The target is an RNA polymerase sigma-70 domain-containing protein from Pseudomonadota, and the binder is a nanobody whose residues are numbered sequentially along the chain.

Target sequence: MNSLTLANLCPNRDLNAYIAAVYQMPMLSKEEEKQLAEDLFQKGDLESAQKLVLAHLRVVVSVSRQYLSYGLSQADIIQEGNVGLMKAVRRFDPANGARLFSFAIHWIKAEIHEFILRNWKIVKVATTKAQRKLFLTYDL
Starting nanobody sequence: QVQLQESGGGLVQPGGSLRLSCAASGDIDDIYEVGWYRQSPGKQRELVATILDDGGIDHVYSVKGRFTISRENAKNAWYLQMNSLKPEDTGVYYCHARYLYSGESWGQGTQVTVSS

Predicted starting complex, target first:
Amino acid sequence: MNSLTLANLCPNRDLNAYIAAVYQMPMLSKEEEKQLAEDLFQKGDLESAQKLVLAHLRVVVSVSRQYLSYGLSQADIIQEGNVGLMKAVRRFDPANGARLFSFAIHWIKAEIHEFILRNWKIVKVATTKAQRKLFLTYDL
Amino acid sequence: QVQLQESGGGLVQPGGSLRLSCAASGDIDDIYEVGWYRQSPGKQRELVATILDDGGIDHVYSVKGRFTISRENAKNAWYLQMNSLKPEDTGVYYCHARYLYSGESWGQGTQVTVSS
Repeated sequence: MNSLTLANLCPNRDLNAYIAAVYQMPMLSKEEEKQLAEDLFQKGDLESAQKLVLAHLRVVVSVSRQYLSYGLSQADIIQEGNVGLMKAVRRFDPANGARLFSFAIHWIKAEIHEFILRNWKIVKVATTKAQRKLFLTYDL
Repeated sequence: QVQLQESGGGLVQPGGSLRLSCAASGDIDDIYEVGWYRQSPGKQRELVATILDDGGIDHVYSVKGRFTISRENAKNAWYLQMNSLKPEDTGVYYCHARYLYSGESWGQGTQVTVSS
């Protein structure tokens, strides 16, 4: 794997390539993850935050599949889930006993839910009659 | 990595039911997703259902309402309850796990055959 940075990863450019790249990212050991989380929580180390986010992007891909029936693109859902992941990483206290991915799933889902609500409401307002009928078949 | 072992496959008549089991040996703490996949003769392996660490479930459309994925309370076993089986459900069913620290693993597969 040559140079991969967070800035070069975009689900909207090529979703399949994005997902493949996510699964090729370096895996952390359990011990490495704990040390990175402690460095971030105690020292605010941004490199630690980036490594934690990159190692957990695969969790966002898995969560995103639960939301494909709402008529929004998986790439957009992943991007919103990635925002949730970043919020979770910044807020995670490793002393609390929870695993980072278990904590992160709740933040990921919360961000995706907010995205769905905003986009469903925007389309209802924007509205041709046909577009409104389509959205009345999706419920949150 | 843990080993995954499927069981519960077999021959069943259309309309019948089977329950597949997937048992994991070893430490499962870093599993964040388990899924069932199937491979029909001459076709590629396809996703059937997944369950996340928090219990969230996804099923593909063709099995929704007929199959149910679930997890044992001891957290070392997962199940696929298959109801209202159809001949097109025939295939080899594989348990699959995604690990945060060690990649992924597949079971060896269990044959499900639905024929009159």

Whether each change helps, harms or leaves binding alone was judged by computation, and the structures described are likewise models, not measurements.

The first mutant carried E33D, a change in the first binding loop (CDR1). In the starting design, Glu33 hydrogen-bonded to the target's Ser62 and formed a salt bridge with its Arg65. The mutant is predicted to bind much more weakly than the starting design, which therefore remained the running best. The model gave no dependable placement for Asp33, so its new contacts cannot be read. Aspartate keeps the negative charge but is one carbon shorter, and it probably reaches Ser62 and Arg65 less well.

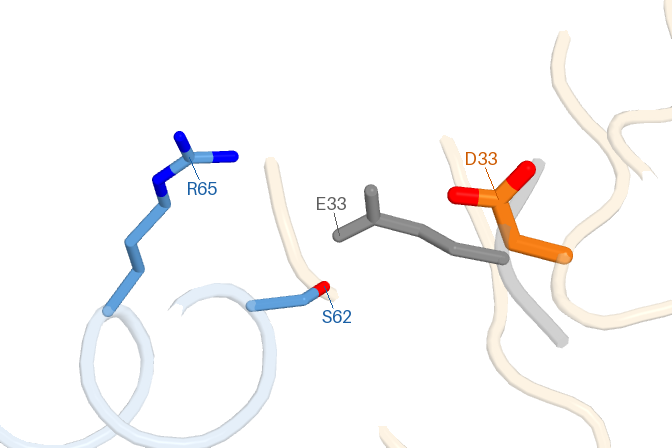
Close-up of E33D with the target's Ser62 and Arg65; the old side chain is gray, the new one orange and the target's residues blue. These views use one predicted model apiece and draw its polar contacts as dashes; some don't hold up in repeat predictions, and the text doesn't count them.

Next came D54N, in the second binding loop (CDR2). Asp54 packed against the target's Ile105 and formed a salt bridge with its Lys109. Asparagine is almost the same size as aspartate but carries no charge. The change is expected to reduce affinity greatly, and the starting design stayed the running best. Asn54 had no reliable modelled position. The likeliest reason for the loss is that a neutral side chain cannot form the salt bridge with Lys109.

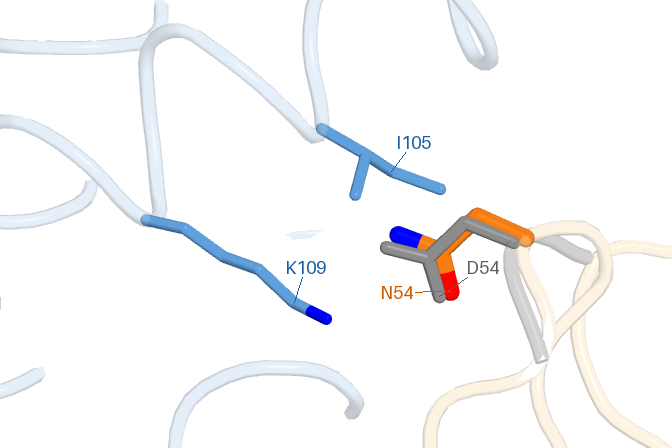
Close-up of D54N, laid onto the earlier design's pose, with the target's Ile105 and Lys109.

The third mutant, I57T, also altered CDR2. Ile57 sat at the margin of the interface, making only slight contact with the target's Gln66. This mutant is predicted to bind more tightly than the starting design, and it became the running best. Thr57 itself still only grazed Gln66, but the neighboring Asp58 of the binder now packed against that same target residue. Threonine is smaller and more polar than isoleucine, which may suit this margin better, though the contact gained is a modest one.

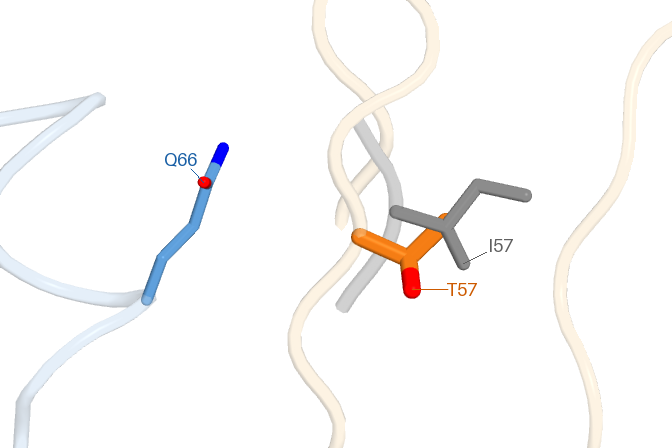
Close-up of I57T with the target's Gln66.

With I57T in place, Y32R was tried in CDR1. Tyr32 lay across a patch of the target formed by Arg58, Val59, Ser62 and Phe101. The mutant is expected to be a far weaker binder than the running best, and it was not carried forward. No trustworthy pose emerged for Arg32. The change removes an aromatic ring from a partly greasy patch and brings a positive charge toward the target's Arg58, which would probably repel it.

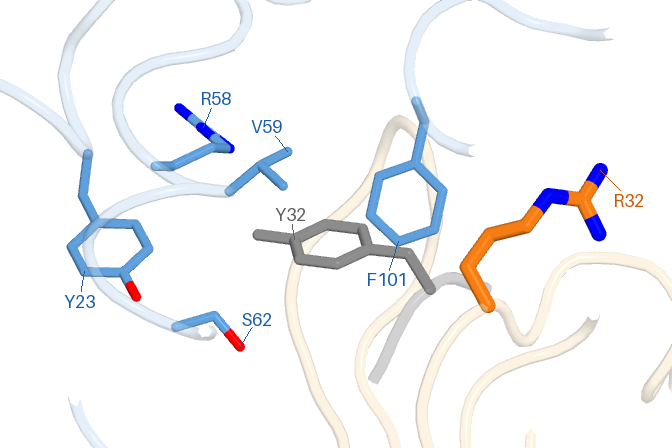
Close-up of Y32R with the target's Tyr23, Arg58, Val59, Ser62 and Phe101.

G56R placed a long, charged side chain in CDR2 where there had been none. Gly56 made glancing contact with the target's Gln66 and Lys109. The change is predicted to weaken binding severely, so the running best was unchanged. The position of Arg56 could not be modelled with confidence. Both the added bulk and the added positive charge close to Lys109 are plausible causes, and this one mutant cannot separate them.

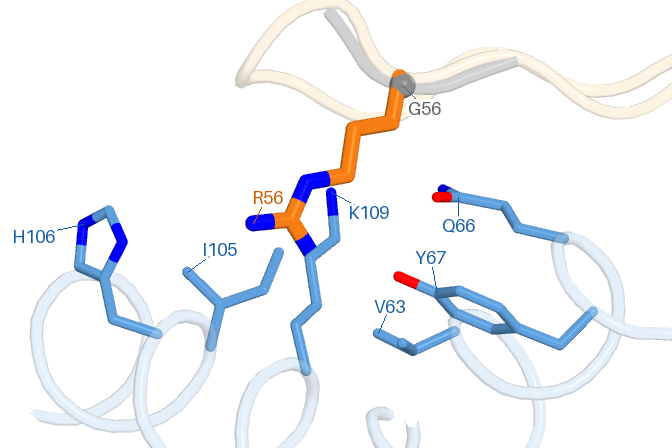
Close-up of G56R, laid onto the earlier design's pose, with the target's Val63, Gln66, Tyr67, Ile105, His106 and Lys109.

The next mutant returned to position 32 with Y32H. The residue being replaced was again Tyr32, packed on the target's Arg58, Val59, Ser62 and Phe101. Histidine keeps an aromatic ring, but a smaller and more polar one. Binding is predicted to be much weaker than in the running best, which was kept. The model did not settle on a credible placement for His32. Aromaticity alone seems not to be enough here; the size and greasiness of tyrosine's ring probably matter too.

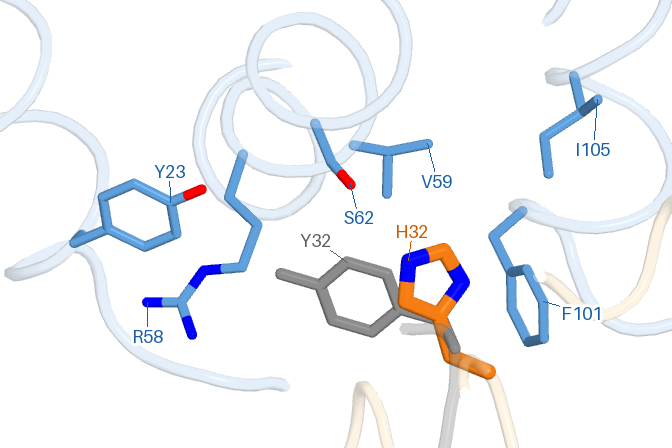
Close-up of Y32H with the target's Tyr23, Arg58, Val59, Ser62, Phe101 and Ile105.

Y32L tested the same site with a side chain that is greasy but has no ring. The contacts at stake were those of Tyr32 with Arg58, Val59, Ser62 and Phe101 of the target. This mutant, too, is expected to be a much weaker binder, and the running best stood. Leu32 could not be placed reliably. Leucine is smaller than tyrosine and lacks its flat face, so it probably covers the patch less fully.

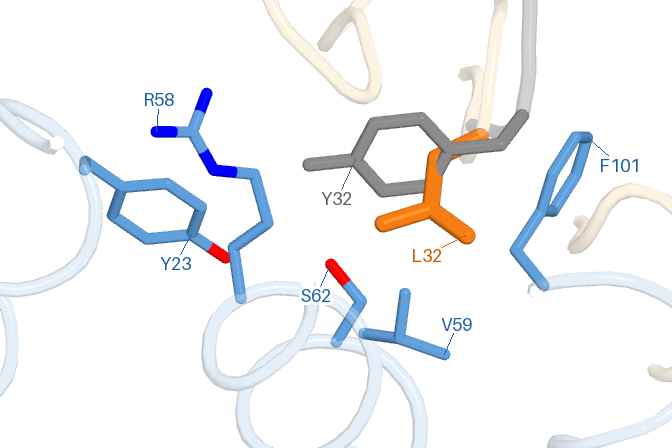
Close-up of Y32L with the target's Tyr23, Arg58, Val59, Ser62 and Phe101.

Attention then moved to the third binding loop (CDR3) with R98Y. Arg98 packed against the target's Tyr23, although it also lay near the target's Arg65, a residue of like charge. Replacing it with tyrosine removes that apparent conflict. Even so, the change is expected to reduce affinity sharply, and the running best was retained. Tyr98 had no dependable pose. Whatever the nearby Arg65 costs, the long, charged side chain of Arg98 seems to be worth more to this interface than an aromatic ring.

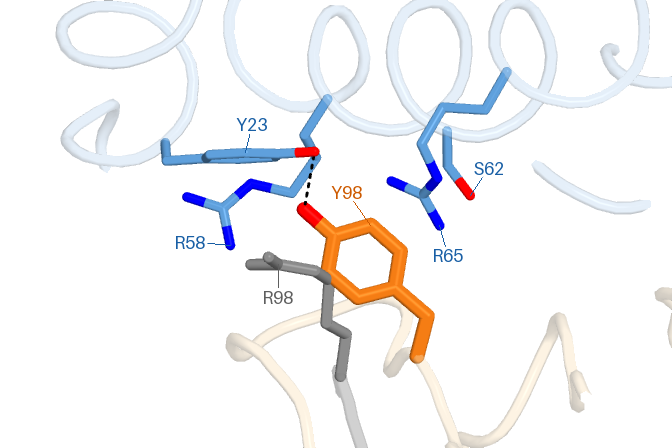
Close-up of R98Y with the target's Tyr23, Arg58, Ser62 and Arg65.

I28T changed a CDR1 residue that made no steady contact with the target. The mutant is predicted to bind more tightly than the running best and took its place, so later mutants carried both I57T and I28T. Thr28 did not touch the target steadily either. The contacts therefore do not explain the gain; threonine's greater polarity may simply suit a position away from the interface.

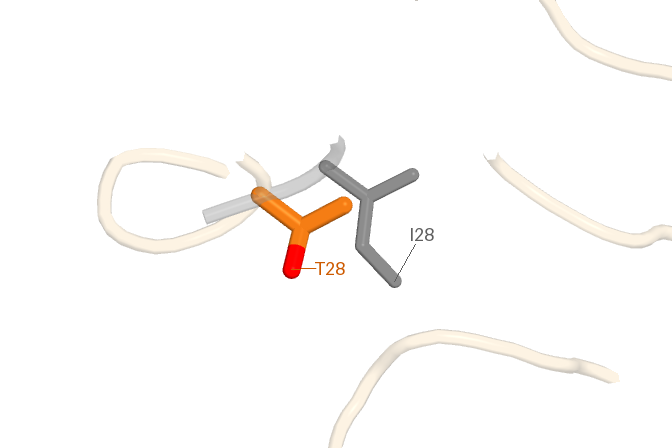
Close-up of I28T, where no target residue is near enough to be drawn.

R98K revisited position 98 with a residue that keeps the positive charge. Arg98 was still packed on the target's Tyr23 and close to its Arg65. The mutant is predicted to bind more weakly than the running best, though without the large loss expected of R98Y, and it was set aside. Lys98 formed a hydrogen bond to Tyr23 and remained near Arg65, while the binder's Glu33 no longer packed on the target's Ser62. Charge alone evidently does not replace arginine, whose larger charged group may cover Tyr23 better.

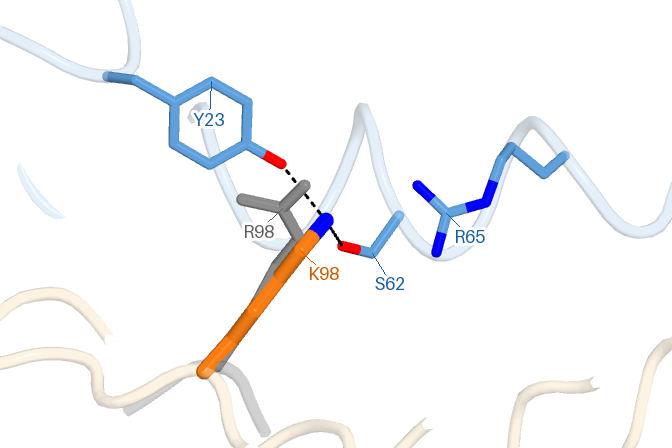
Close-up of R98K with the target's Tyr23, Ser62 and Arg65.

E104Q, in CDR3, exchanged a charged side chain for a neutral one of nearly equal size. Glu104 had no steady contact with the target. The change is nevertheless predicted to weaken binding greatly, and the running best remained as it was. Gln104 made no steady contact either. The interface offers no explanation; the negative charge may matter within the nanobody itself, but that is only a guess.

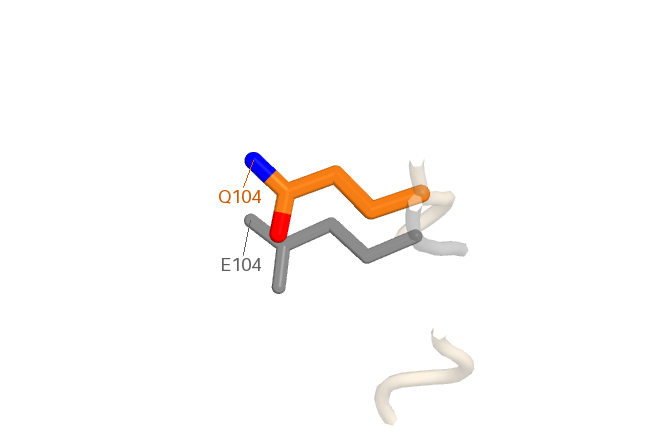
Close-up of E104Q, where no target residue is near enough to be drawn.

In CDR2, L52R replaced a greasy residue with a long, positively charged one. Leu52 packed against the target's Ser62, Val63 and Gln66. The mutant is expected to be a far weaker binder than the running best, which was kept. Arg52 was not modelled in any position that could be trusted. A charged side chain is probably a poor substitute for leucine beside Val63.

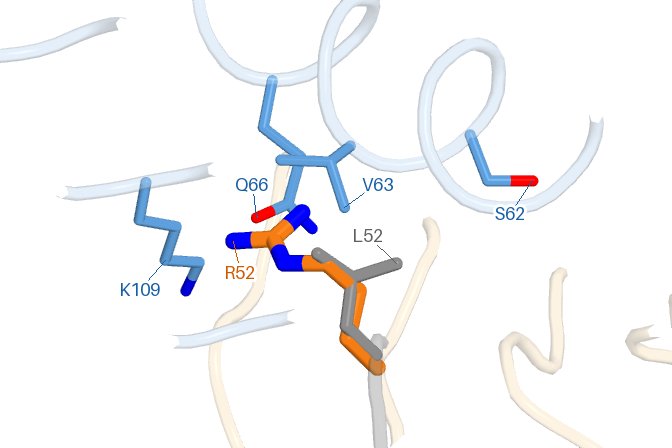
Close-up of L52R, laid onto the earlier design's pose, with the target's Ser62, Val63, Gln66 and Lys109.

S102V made a small CDR3 side chain greasier. Ser102 only just reached the target's Met27. Binding is predicted to be much weaker, so this change was not kept. Val102 touched Met27 just as lightly, but contacts shifted elsewhere. The binder's Asp30 gained a salt bridge with the target's Arg99, while Asp29 lost its backbone hydrogen bond to Arg99 and Tyr101 lost its packing and hydrogen bond with the target's Glu33. These mixed shifts do not clearly account for so large a loss.

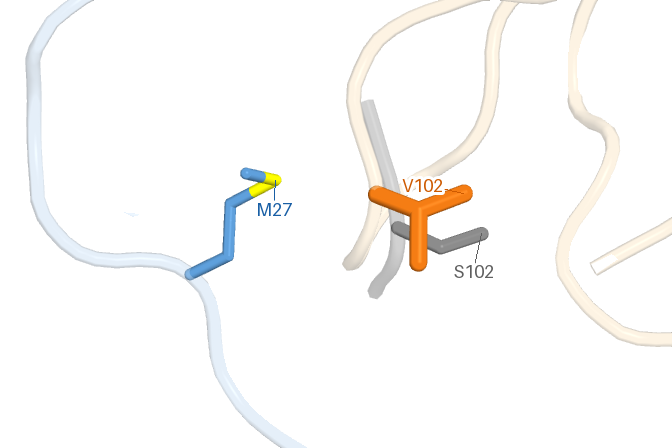
Close-up of S102V with the target's Met27.

Y99G removed an entire side chain from CDR3. Tyr99 had no steady contact with the target. The mutant is predicted to bind more tightly than the running best and replaced it, joining I57T and I28T. Gly99 made no steady contact itself, but its surroundings rearranged. The binder's Asp29 formed a salt bridge with the target's Lys30, and Asp30 formed one with Arg99. Tyr101 left the target's Lys30 and Glu33 and packed on Met27 instead. Glycine is small and flexible, which may have let the loop settle differently.

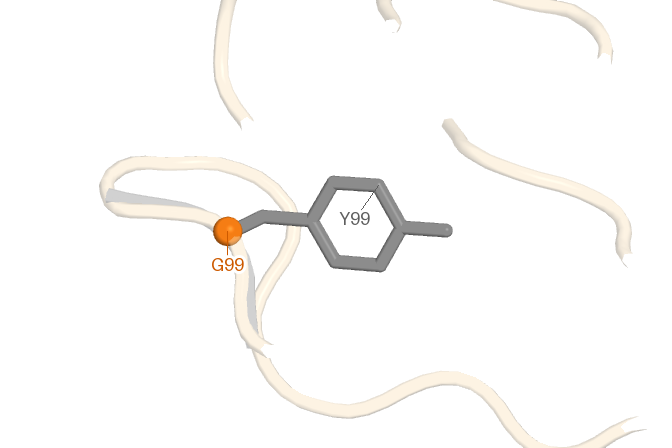
Close-up of Y99G, where no target residue is near enough to be drawn.

T50Q lengthened a polar side chain in CDR2. Thr50 hydrogen-bonded to the target's Gln66. The change is expected to reduce affinity relative to the running best, which was unchanged. Gln50 bonded instead to the backbone of the target's Ser62. Tyr101 went back to Lys30 and Glu33 and gave up Met27, while the Asp30 salt bridge with Arg99 and the Arg98 hydrogen bond to Tyr23 disappeared. The longer side chain probably fits less well here, and the lost contacts are consistent with the weaker prediction.

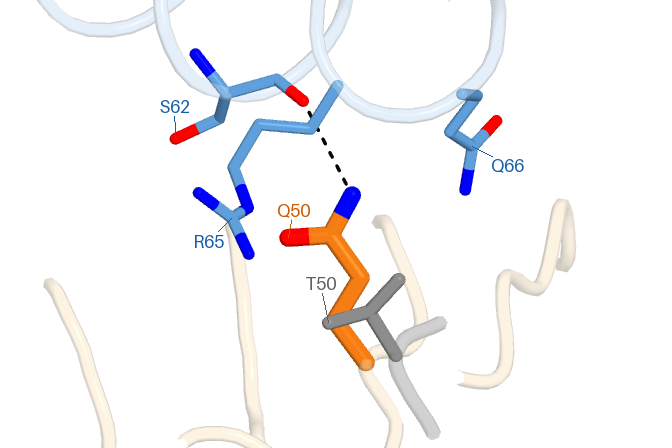
Close-up of T50Q with the target's Ser62, Arg65 and Gln66.

D53F put a large aromatic residue in CDR2. Asp53 packed on the target's Phe101 and hydrogen-bonded to its Ser102. The mutant is predicted to bind more weakly than the running best and was not adopted. Phe53 packed on Phe101, Ser102 and Ile105, a broader greasy contact, but it could not keep the hydrogen bond. Tyr101 again returned to Lys30 and Glu33, and three contacts vanished: Asp30 with Arg99, Thr50 with Gln66, and Asp58 with Gln66. The extra packing apparently did not repay these losses.

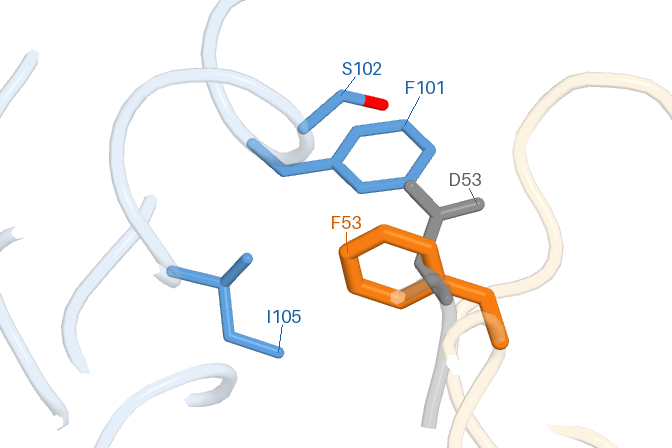
Close-up of D53F with the target's Phe101, Ser102 and Ile105.

The overall best design is therefore the mutant carrying I28T + I57T + Y99G, which is predicted to bind much more tightly than the starting nanobody.

Final nanobody sequence: QVQLQESGGGLVQPGGSLRLSCAASGDTDDIYEVGWYRQSPGKQRELVATILDDGGTDHVYSVKGRFTISRENAKNAWYLQMNSLKPEDTGVYYCHARGLYSGESWGQGTQVTVSS

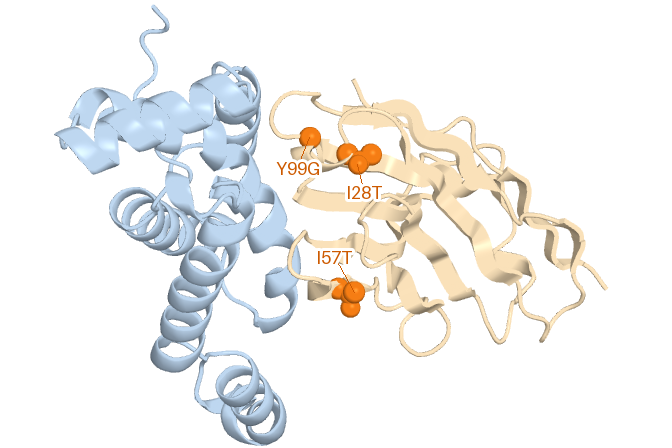
The whole final complex, with the target pale blue, the binder pale orange and the side chains that differ from the start shown as orange spheres.

What does this target want from a binder? The predictions favor a large, greasy aromatic at position 32, set against Arg58, Val59, Ser62 and Phe101; arginine, histidine and leucine all failed there. Near it, they favor leucine over arginine at 52, facing Ser62, Val63 and Gln66.

Around this core, the target's positive residues call for well-placed acids. Glutamate was preferred to the shorter aspartate at 33, and aspartate to neutral asparagine at 54, opposite Lys109. Aspartate also did better than phenylalanine at 53, where it can both pack and hydrogen-bond. Asp29 and Asp30 reach Lys30 and Arg99 in the final model, but neither was changed directly, so their value is less certain.

Two polar or charged positions appear particular about shape: threonine was favored over glutamine at 50, and arginine over both lysine and tyrosine at 98, despite the nearby Arg65. Position 56 is best left as glycine, whose backbone bonds to Gln66.

The three helpful changes lay at the margin or out of contact, so residues there deserve testing too, with caution: E104Q and S102V were predicted to be costly although neither position held a firm contact. Above all, the predictions advise against adding positive charge at 32, 52 or 56, and against trading a specific polar contact for greasy bulk at 53.